The target was a cyclophilin-like domain-containing protein with this sequence: MKLTIGETVLTAALADNSSAKALEAKLKDGPITIQMEDYARMEKVGNLPFRLPTNDQSITTQAGDLILYLGRSFVIYYAPNSWRFTKLGHIEGVTAQELKKILGRGDVTVTLSQD

The starting nanobody, numbered sequentially along its chain, was: QVKLQESGGGLVQPGGSLRLSCASSVPVSSIDKMGWYRQAPGKQRELVAGIDSDSIIMYADSVKGRFTISRDDAKNTVFLQMNSLTTEDTAVYYCNADKVRDDNLYRYWGQGTQVTVSS

The two are predicted to dock like this:
Amino acid sequence: MKLTIGETVLTAALADNSSAKALEAKLKDGPITIQMEDYARMEKVGNLPFRLPTNDQSITTQAGDLILYLGRSFVIYYAPNSWRFTKLGHIEGVTAQELKKILGRGDVTVTLSQD
Amino acid sequence: QVKLQESGGGLVQPGGSLRLSCASSVPVSSIDKMGWYRQAPGKQRELVAGIDSDSIIMYADSVKGRFTISRDDAKNTVFLQMNSLTTEDTAVYYCNADKVRDDNLYRYWGQGTQVTVSS
């Protein structure tokens, strides 16, 4: 899966679960653009245009983790947080510091697309 | 739209106890998740304890066995009982609430209450 943020394109590996497979199936219908807000200097959060099935587990996040929260919230973590989350995937090939710079300090628009 | 007010912070000696309170302007039974986070100077904000609408509880490993989160629906309040405090527990403690409204997630924070553990 690709994440496009301004002119930067990142690649994420999708998790092996029904939630990530459902997201992948939705991406076959075209790109998904999400308006995301910064929250607590740990995450960017926005709503998917649809709900996905959940596979919640107790997770402590790492920078680059892609999370489904409460069935519809798409979350990009750039710092640790702990709660019951569904893992959708992980952004490859970036450090926490690089990802934080790419996401920026405020609101961000992220487009999800097929590889 | 959800207002959160923390109280119960203060100065305490190592080995002491404090009880934090977070009062909600809406019924706590209507909130999907409430929690306590903390932030020490120069450190990232971190989860301390959380409780959801089904009373599922999660603690940070560093506080397990010492801290207890609880919810009182009649008082619209979430509590954090903190026992066996150490200097490593010194931080601003924030109450948070996550609420789904009209199929959208809204996240709320209190202003924070300072906890200082010092001899």
């Amino acid at each position: 899966m690709k994440l496009t943020i301004g002119e930067t394109v990142l690649t994420a590996a999708l998790a092996d679960n029904s939630s990530a497979k459902a997201l992948e199936a939705k991406l076959k219908d075209g790109p998904i653009t999400i308006q995301m807000e910064d929250y607590a200097r740990m995450e960017k959060v926005g709503n998917l245009p649809f709900r996905l099935p959940t596979n919640d587990q107790s997770i402590t996040t790492q920078a680059g983790d892609l999370i489904l929260y409460l069935g519809r919230s798409f979350v990009i973590y750039y710092a640790p947080n702990s709660w019951r989350f569904t893992k959708l995937g992980h952004i490859e090939g970036v450090t926490a510091q690089e990802l934080k710079k790419i996401l920026g300090r405020g609101d961000v628009t992220v487009t999800l697309s097929q590889d | 739209q959800v207002k959160l007010q923390e109280s119960g912070g203060g100065l305490v000696q190592p080995g002491g106890s404090l009880r934090l309170s977070c009062a909600s302007s809406v019924p706590v039974s209507s909130i999907d998740k409430m929690g306590w986070y903390r932030q020490a100077p120069g450190k990232q904000r971190e989860l301390v304890a959380g409780i959801d609408s089904d009373s599922i509880i999660m603690y940070a490993d560093s506080v397990k066995g010492r801290f207890t989160i609880s919810r009182d629906d009649a008082k619209n309040t979430v509590f954090l009982q903190m026992n066996s405090l150490t200097t490593e527990d010194t931080a601003v403690y924030y109450c948070n609430a996550d609420k789904v409204r009209d199929d959208n997630l809204y996240r709320y924070w209190g202003q924070g209450t300072q906890v200082t553990v010092s001899s």

Every structure and outcome here was predicted by computer, without experimental confirmation.

With I51V+S53R, affinity for the target was predicted to rise above that of the starting design. Both mutations lay in the binder's CDR2 loop. Position 51 only grazed target W83 as either isoleucine or valine, and position 53 had no lasting contact before or after, so the contacts did not explain the gain. This variant became the incumbent, the design on which further mutations were made.

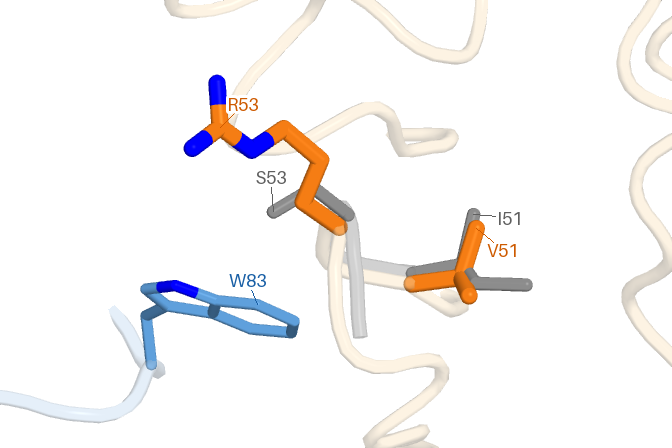
I51V+S53R near target W83, with old side chains in gray, new ones in orange and the target in blue. Each close-up shows one of several predicted models, with close polar atoms joined by dashes; the discussion ignores those that don't recur across predictions.

The predicted binding outcome for D103T+Y108F, relative to the incumbent, was a large loss. In CDR3, D103 had formed salt bridges with target R51 and R72. Threonine still touched and hydrogen-bonded to R72, but it had no charge to offer either arginine. Position 108 stayed off the interface, making the lost salt bridges the likelier cause. Neither mutation was kept.

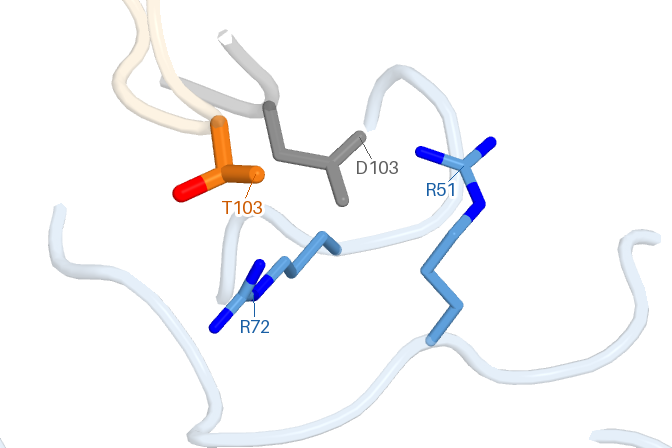
D103T beside target R51 and R72.

For K99R+R101L, the modelled interface was likely better than the incumbent's. Neither CDR3 position held a steady contact with the target, before or after, although binder I56 newly rested against target R84. An indirect effect on loop shape was possible, but neither mutation could be credited alone. Both were carried forward.

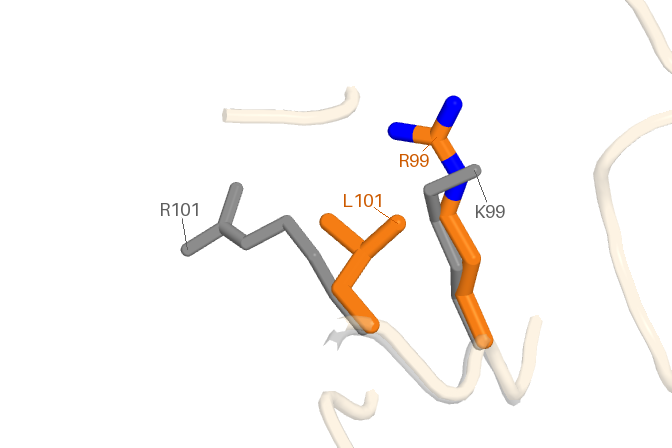
K99R+R101L, with no target residue near enough to draw.

In simulations of the complex, the V51F+R107Y variant was predicted to bind less favorably than the incumbent. In CDR3, R107 had lain against target Y39 and paired its charge with target E43. Tyrosine kept the Y39 contact and reached target V45, but replaced the salt bridge with a hydrogen bond, while F51 still only brushed target W83. Losing the charge pair may have outweighed the added contacts, including a salt bridge from binder D103 to target R72. The incumbent stayed.

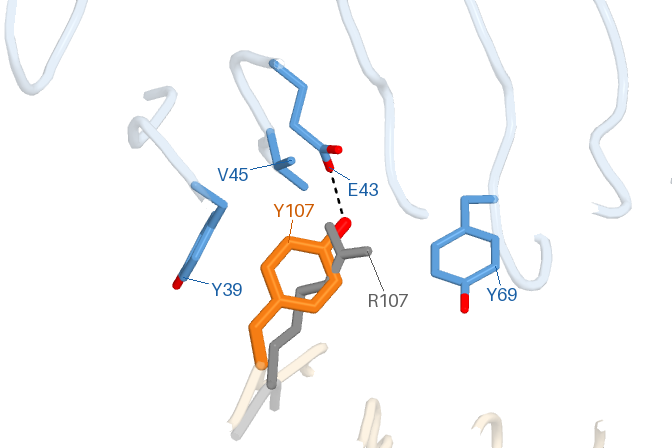
R107Y among target Y39, E43, V45 and Y69.

With D32F+N104Q, affinity was expected to decrease, and the pair was dropped. Position 32, in CDR1, touched target L70 either way. In CDR3, N104 had hydrogen-bonded to target N47, whereas glutamine merely skimmed N47 and R72, perhaps because its extra carbon misplaced the amide. Other contacts came and went, with binder I56, M58 and V100 each losing a partner.

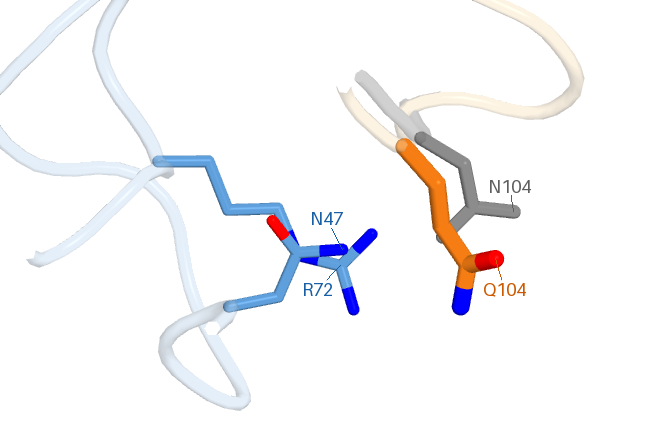
N104Q beside target N47 and R72.

For K33A+N104T, the computed binding outcome was a large loss against the incumbent. Alanine at CDR1 position 33 still met target W83, though with less side chain to lay against the ring. T104 gave up the hydrogen bond to target N47. In the framework, binder Y37 and W109 lost hydrogen bonds to target N81 and Y39, respectively, while binder N96 gained one to Y39. Either mutation could have been responsible, and both were discarded.

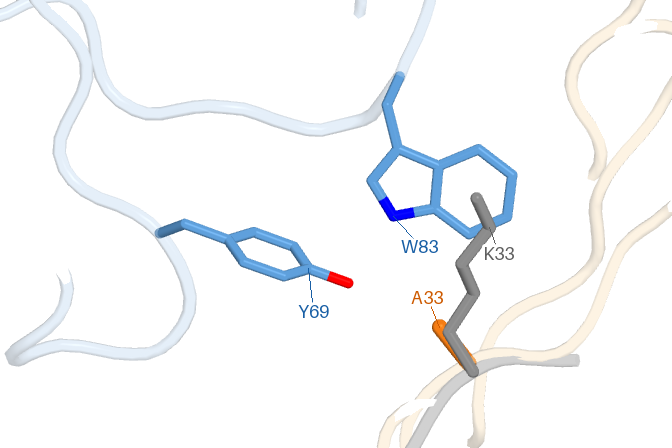
K33A near target Y69 and W83.

The predicted interface for M58L+R107Q was likely worse than that of the incumbent, which remained in place. In CDR2, flexible M58 had spanned target S58, S82 and W83, but branched leucine reached only W83. Neutral Q107 stayed against target Y39 without the salt bridge to E43. Both losses plausibly mattered.

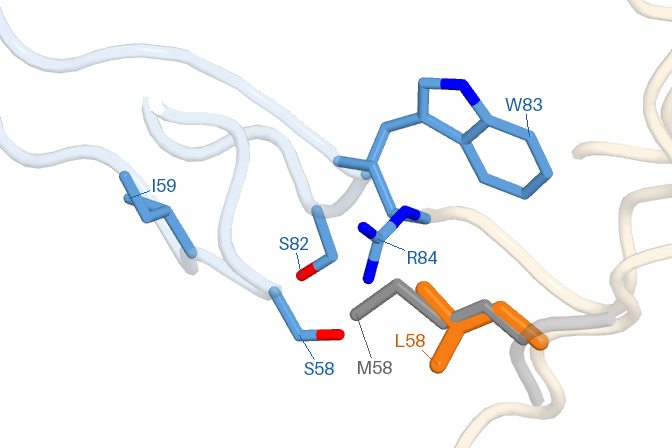
M58L with target S58, I59, S82, W83 and R84.

In the modelled complex, the D52S+D102Y variant bound more favorably than the incumbent and replaced it. CDR2 position 52 grazed target W83 before and after, and CDR3 position 102 went from a faint touch on target R72 to no steady contact. The pair removed two negative charges, but the contacts offered no clear reason for the gain.

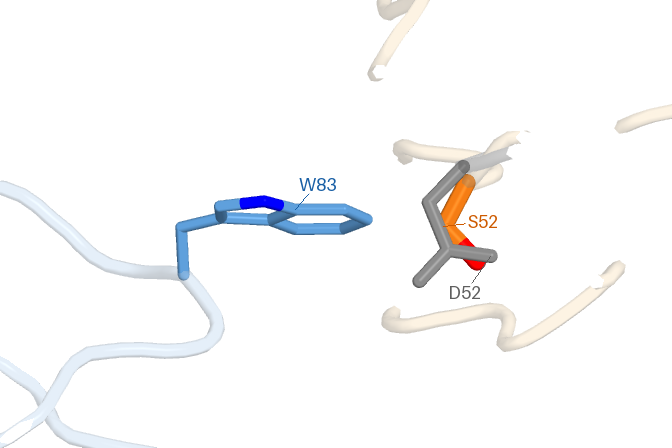
D52S near target W83.

With D98I+R107M, predicted affinity fell sharply, and neither mutation was retained. In the incumbent's CDR3, D98 had hydrogen-bonded to target Y69 and R107 had formed its salt bridge with target E43. Hydrophobic side chains could supply neither interaction, a plausible cause, but the variant could not be placed reliably on the target, leaving its contacts unknown.

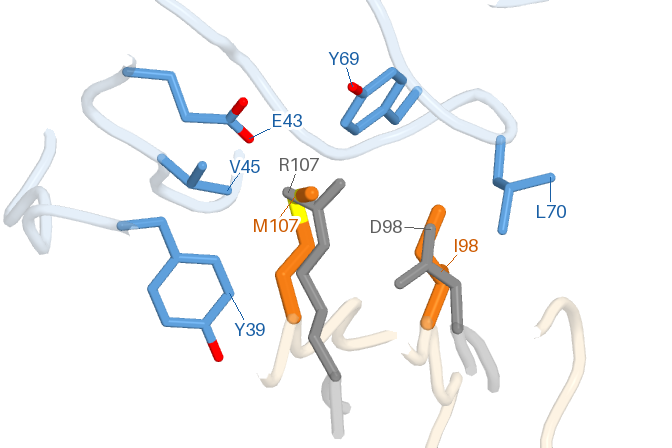
D98I+R107M with target Y39, E43, V45, Y69 and L70.

The expected binding outcome for G50E+L105F was a large loss, so the incumbent stood. G50, in CDR2, had sat at the edge of target W83, and L105, in CDR3, had leaned on target Y69. Both replacements were bulkier and might have crowded those rings, although no trustworthy binding geometry emerged to show it.

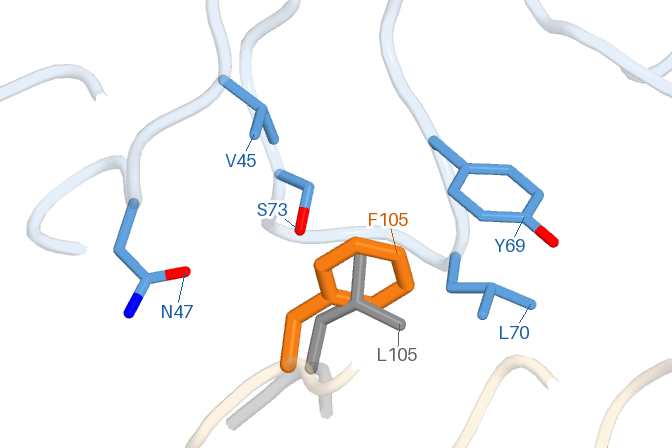
L105F, overlaid on the earlier design's pose, with target V45, N47, Y69, L70 and S73.

For N104R+R107W, the computed interface was likely worse than the incumbent's. R104 exchanged asparagine's hydrogen bonds to target N47 and R72 for a salt bridge with target E37. W107 spread over target E37, Y39 and V45 but lost the charge pair with E43. The new contacts apparently did not repay the loss of the old ones, and the variant was set aside.

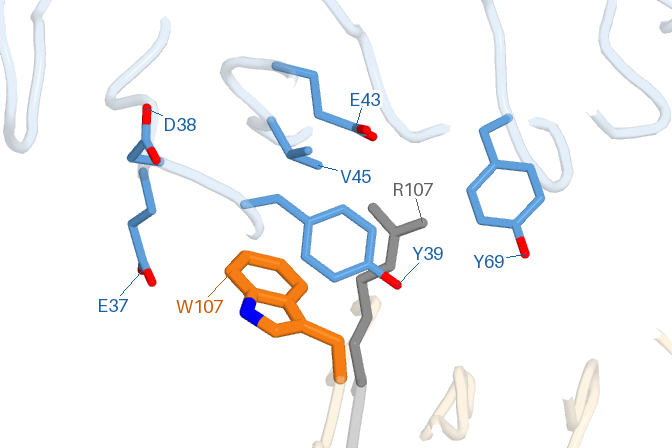
R107W among target E37, D38, Y39, E43, V45 and Y69.

In simulations, the V51I+Y106R variant was predicted to bind less favorably than the incumbent and was not adopted. Restored I51 grazed target W83 just as valine had, and CDR3 position 106 had no stable contact in either form. The contacts left this loss unexplained, and the accompanying Y106R prevented a clean test of valine against isoleucine.

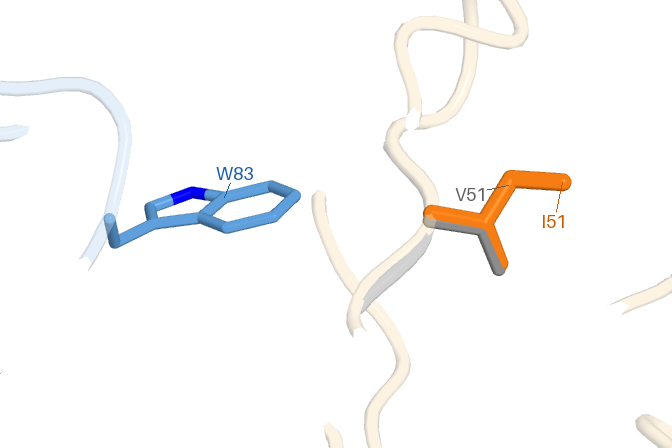
V51I near target W83.

With L105K+R107I, affinity was predicted to drop steeply. Lysine left target Y69, where leucine had rested, and only brushed target E37 and Y39. I107 kept Y39 but lost target E43. The whole binder shifted, its Y37 leaving target M42 and its M58 leaving target S58 and S82. Putting a charge at a hydrophobic contact while removing one from a salt bridge probably unseated CDR3. The incumbent was kept.

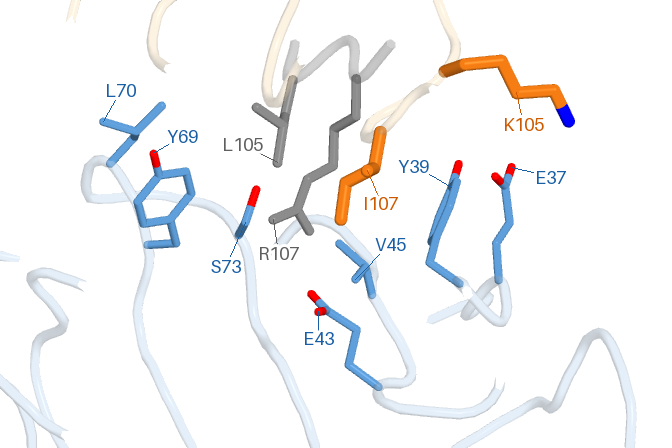
L105K+R107I with target E37, Y39, E43, V45, Y69, L70 and S73.

The modelled binding outcome for K33T+L105M was a large loss, and the pair was rejected. K33 and L105 had lain against target W83 and Y69, respectively. Disturbing both aromatic contacts may have been costly, but the predicted placement was too uncertain to reveal what the new side chains did.

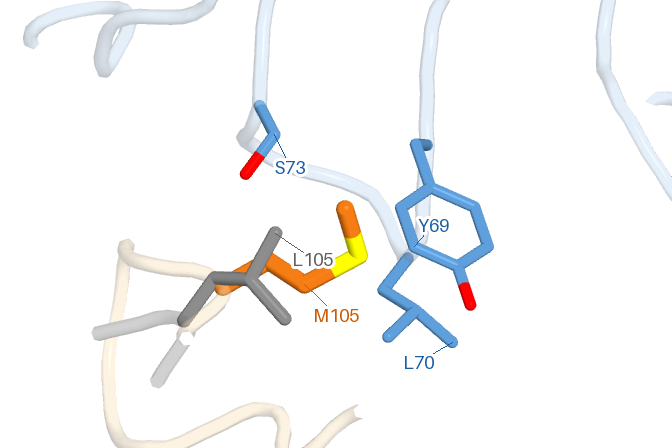
L105M, overlaid on the earlier design's pose, with target Y69, L70 and S73.

The predicted interface for V51T+L105M was likely far worse than the incumbent's. T51 still skimmed target W83 and M105 still met target Y69, although binder W109 lost its hydrogen bond to target Y39. These modest changes hardly explained so large a loss. Because both variants carrying L105M fared badly, leucine's branched shape may have mattered, but that mutation was never tested alone. The incumbent was unchanged.

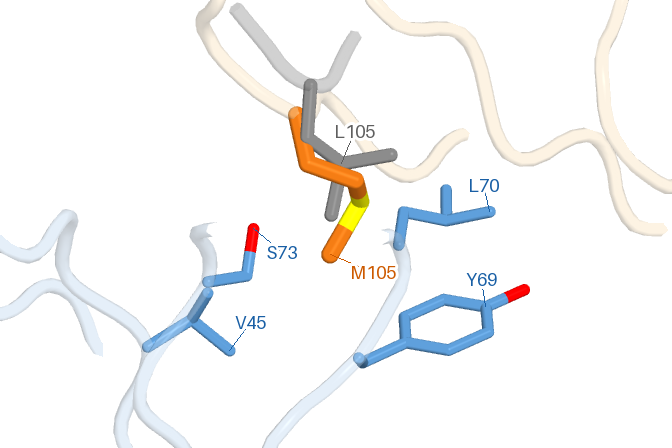
L105M beside target V45, Y69, L70 and S73.

In the simulated complex, the D32Y+G50S variant was expected to bind far less favorably than the incumbent and was discarded. Y32 kept target L70, reached target Y69 and hydrogen-bonded to target W83, against which S50 now also pressed. Meanwhile, binder D98 and V100 lost their close fit with Y69 and L70, respectively, and binder W109 lost its hydrogen bond to target Y39. The added bulk may have made its contacts at CDR3's expense.

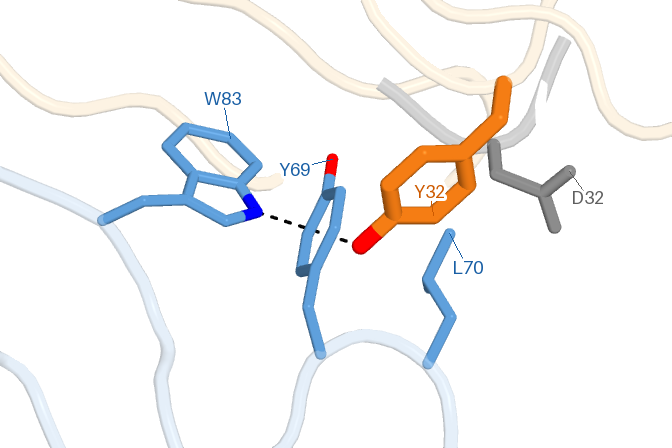
D32Y with target Y69, L70 and W83.

The best design overall carried I51V+D52S+S53R+K99R+R101L+D102Y. It had a confidently modelled interface and was predicted to bind far better than the start. Its sequence was: QVKLQESGGGLVQPGGSLRLSCASSVPVSSIDKMGWYRQAPGKQRELVAGVSRDSIIMYADSVKGRFTISRDDAKNTVFLQMNSLTTEDTAVYYCNADRVLYDNLYRYWGQGTQVTVSS

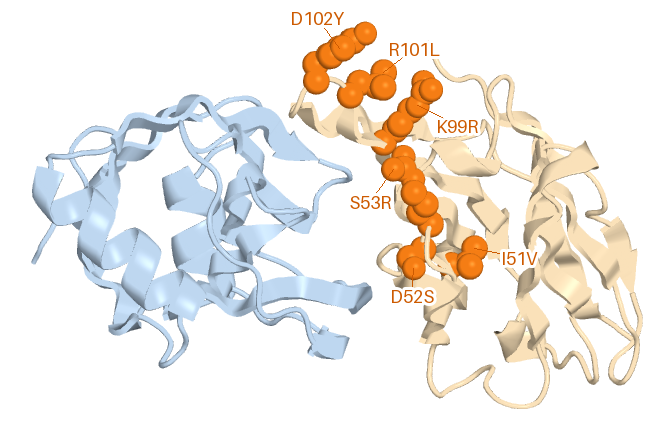
The final complex, with the target in pale blue, the binder in pale orange and side chains that differ from the start as orange spheres.

The predictions favored a CDR3 that matched the target's charges, polar groups and exposed rings. That meant an acidic D103 for target R51 and R72, and a long, basic R107 to lie along target Y39 and reach E43. Short polar side chains supplied hydrogen bonds, D98 to target Y69 and N104 to target N47 and R72, while aliphatic V100 and L105 met target L70 and Y69. Around this loop, the long side chains of binder K33 and M58 covered target W83, binder Y37 and R45 met target M42, and binder W109 engaged target Y39.

Every predicted gain came from CDR2 or CDR3 positions with little or no direct contact. Since mutations came in pairs, individual preferences remained inferences, but the predictions argued against neutralizing binder positions 103 or 107, replacing N104 or L105, shortening K33, and enlarging D32 or G50, even where a larger side chain added contacts.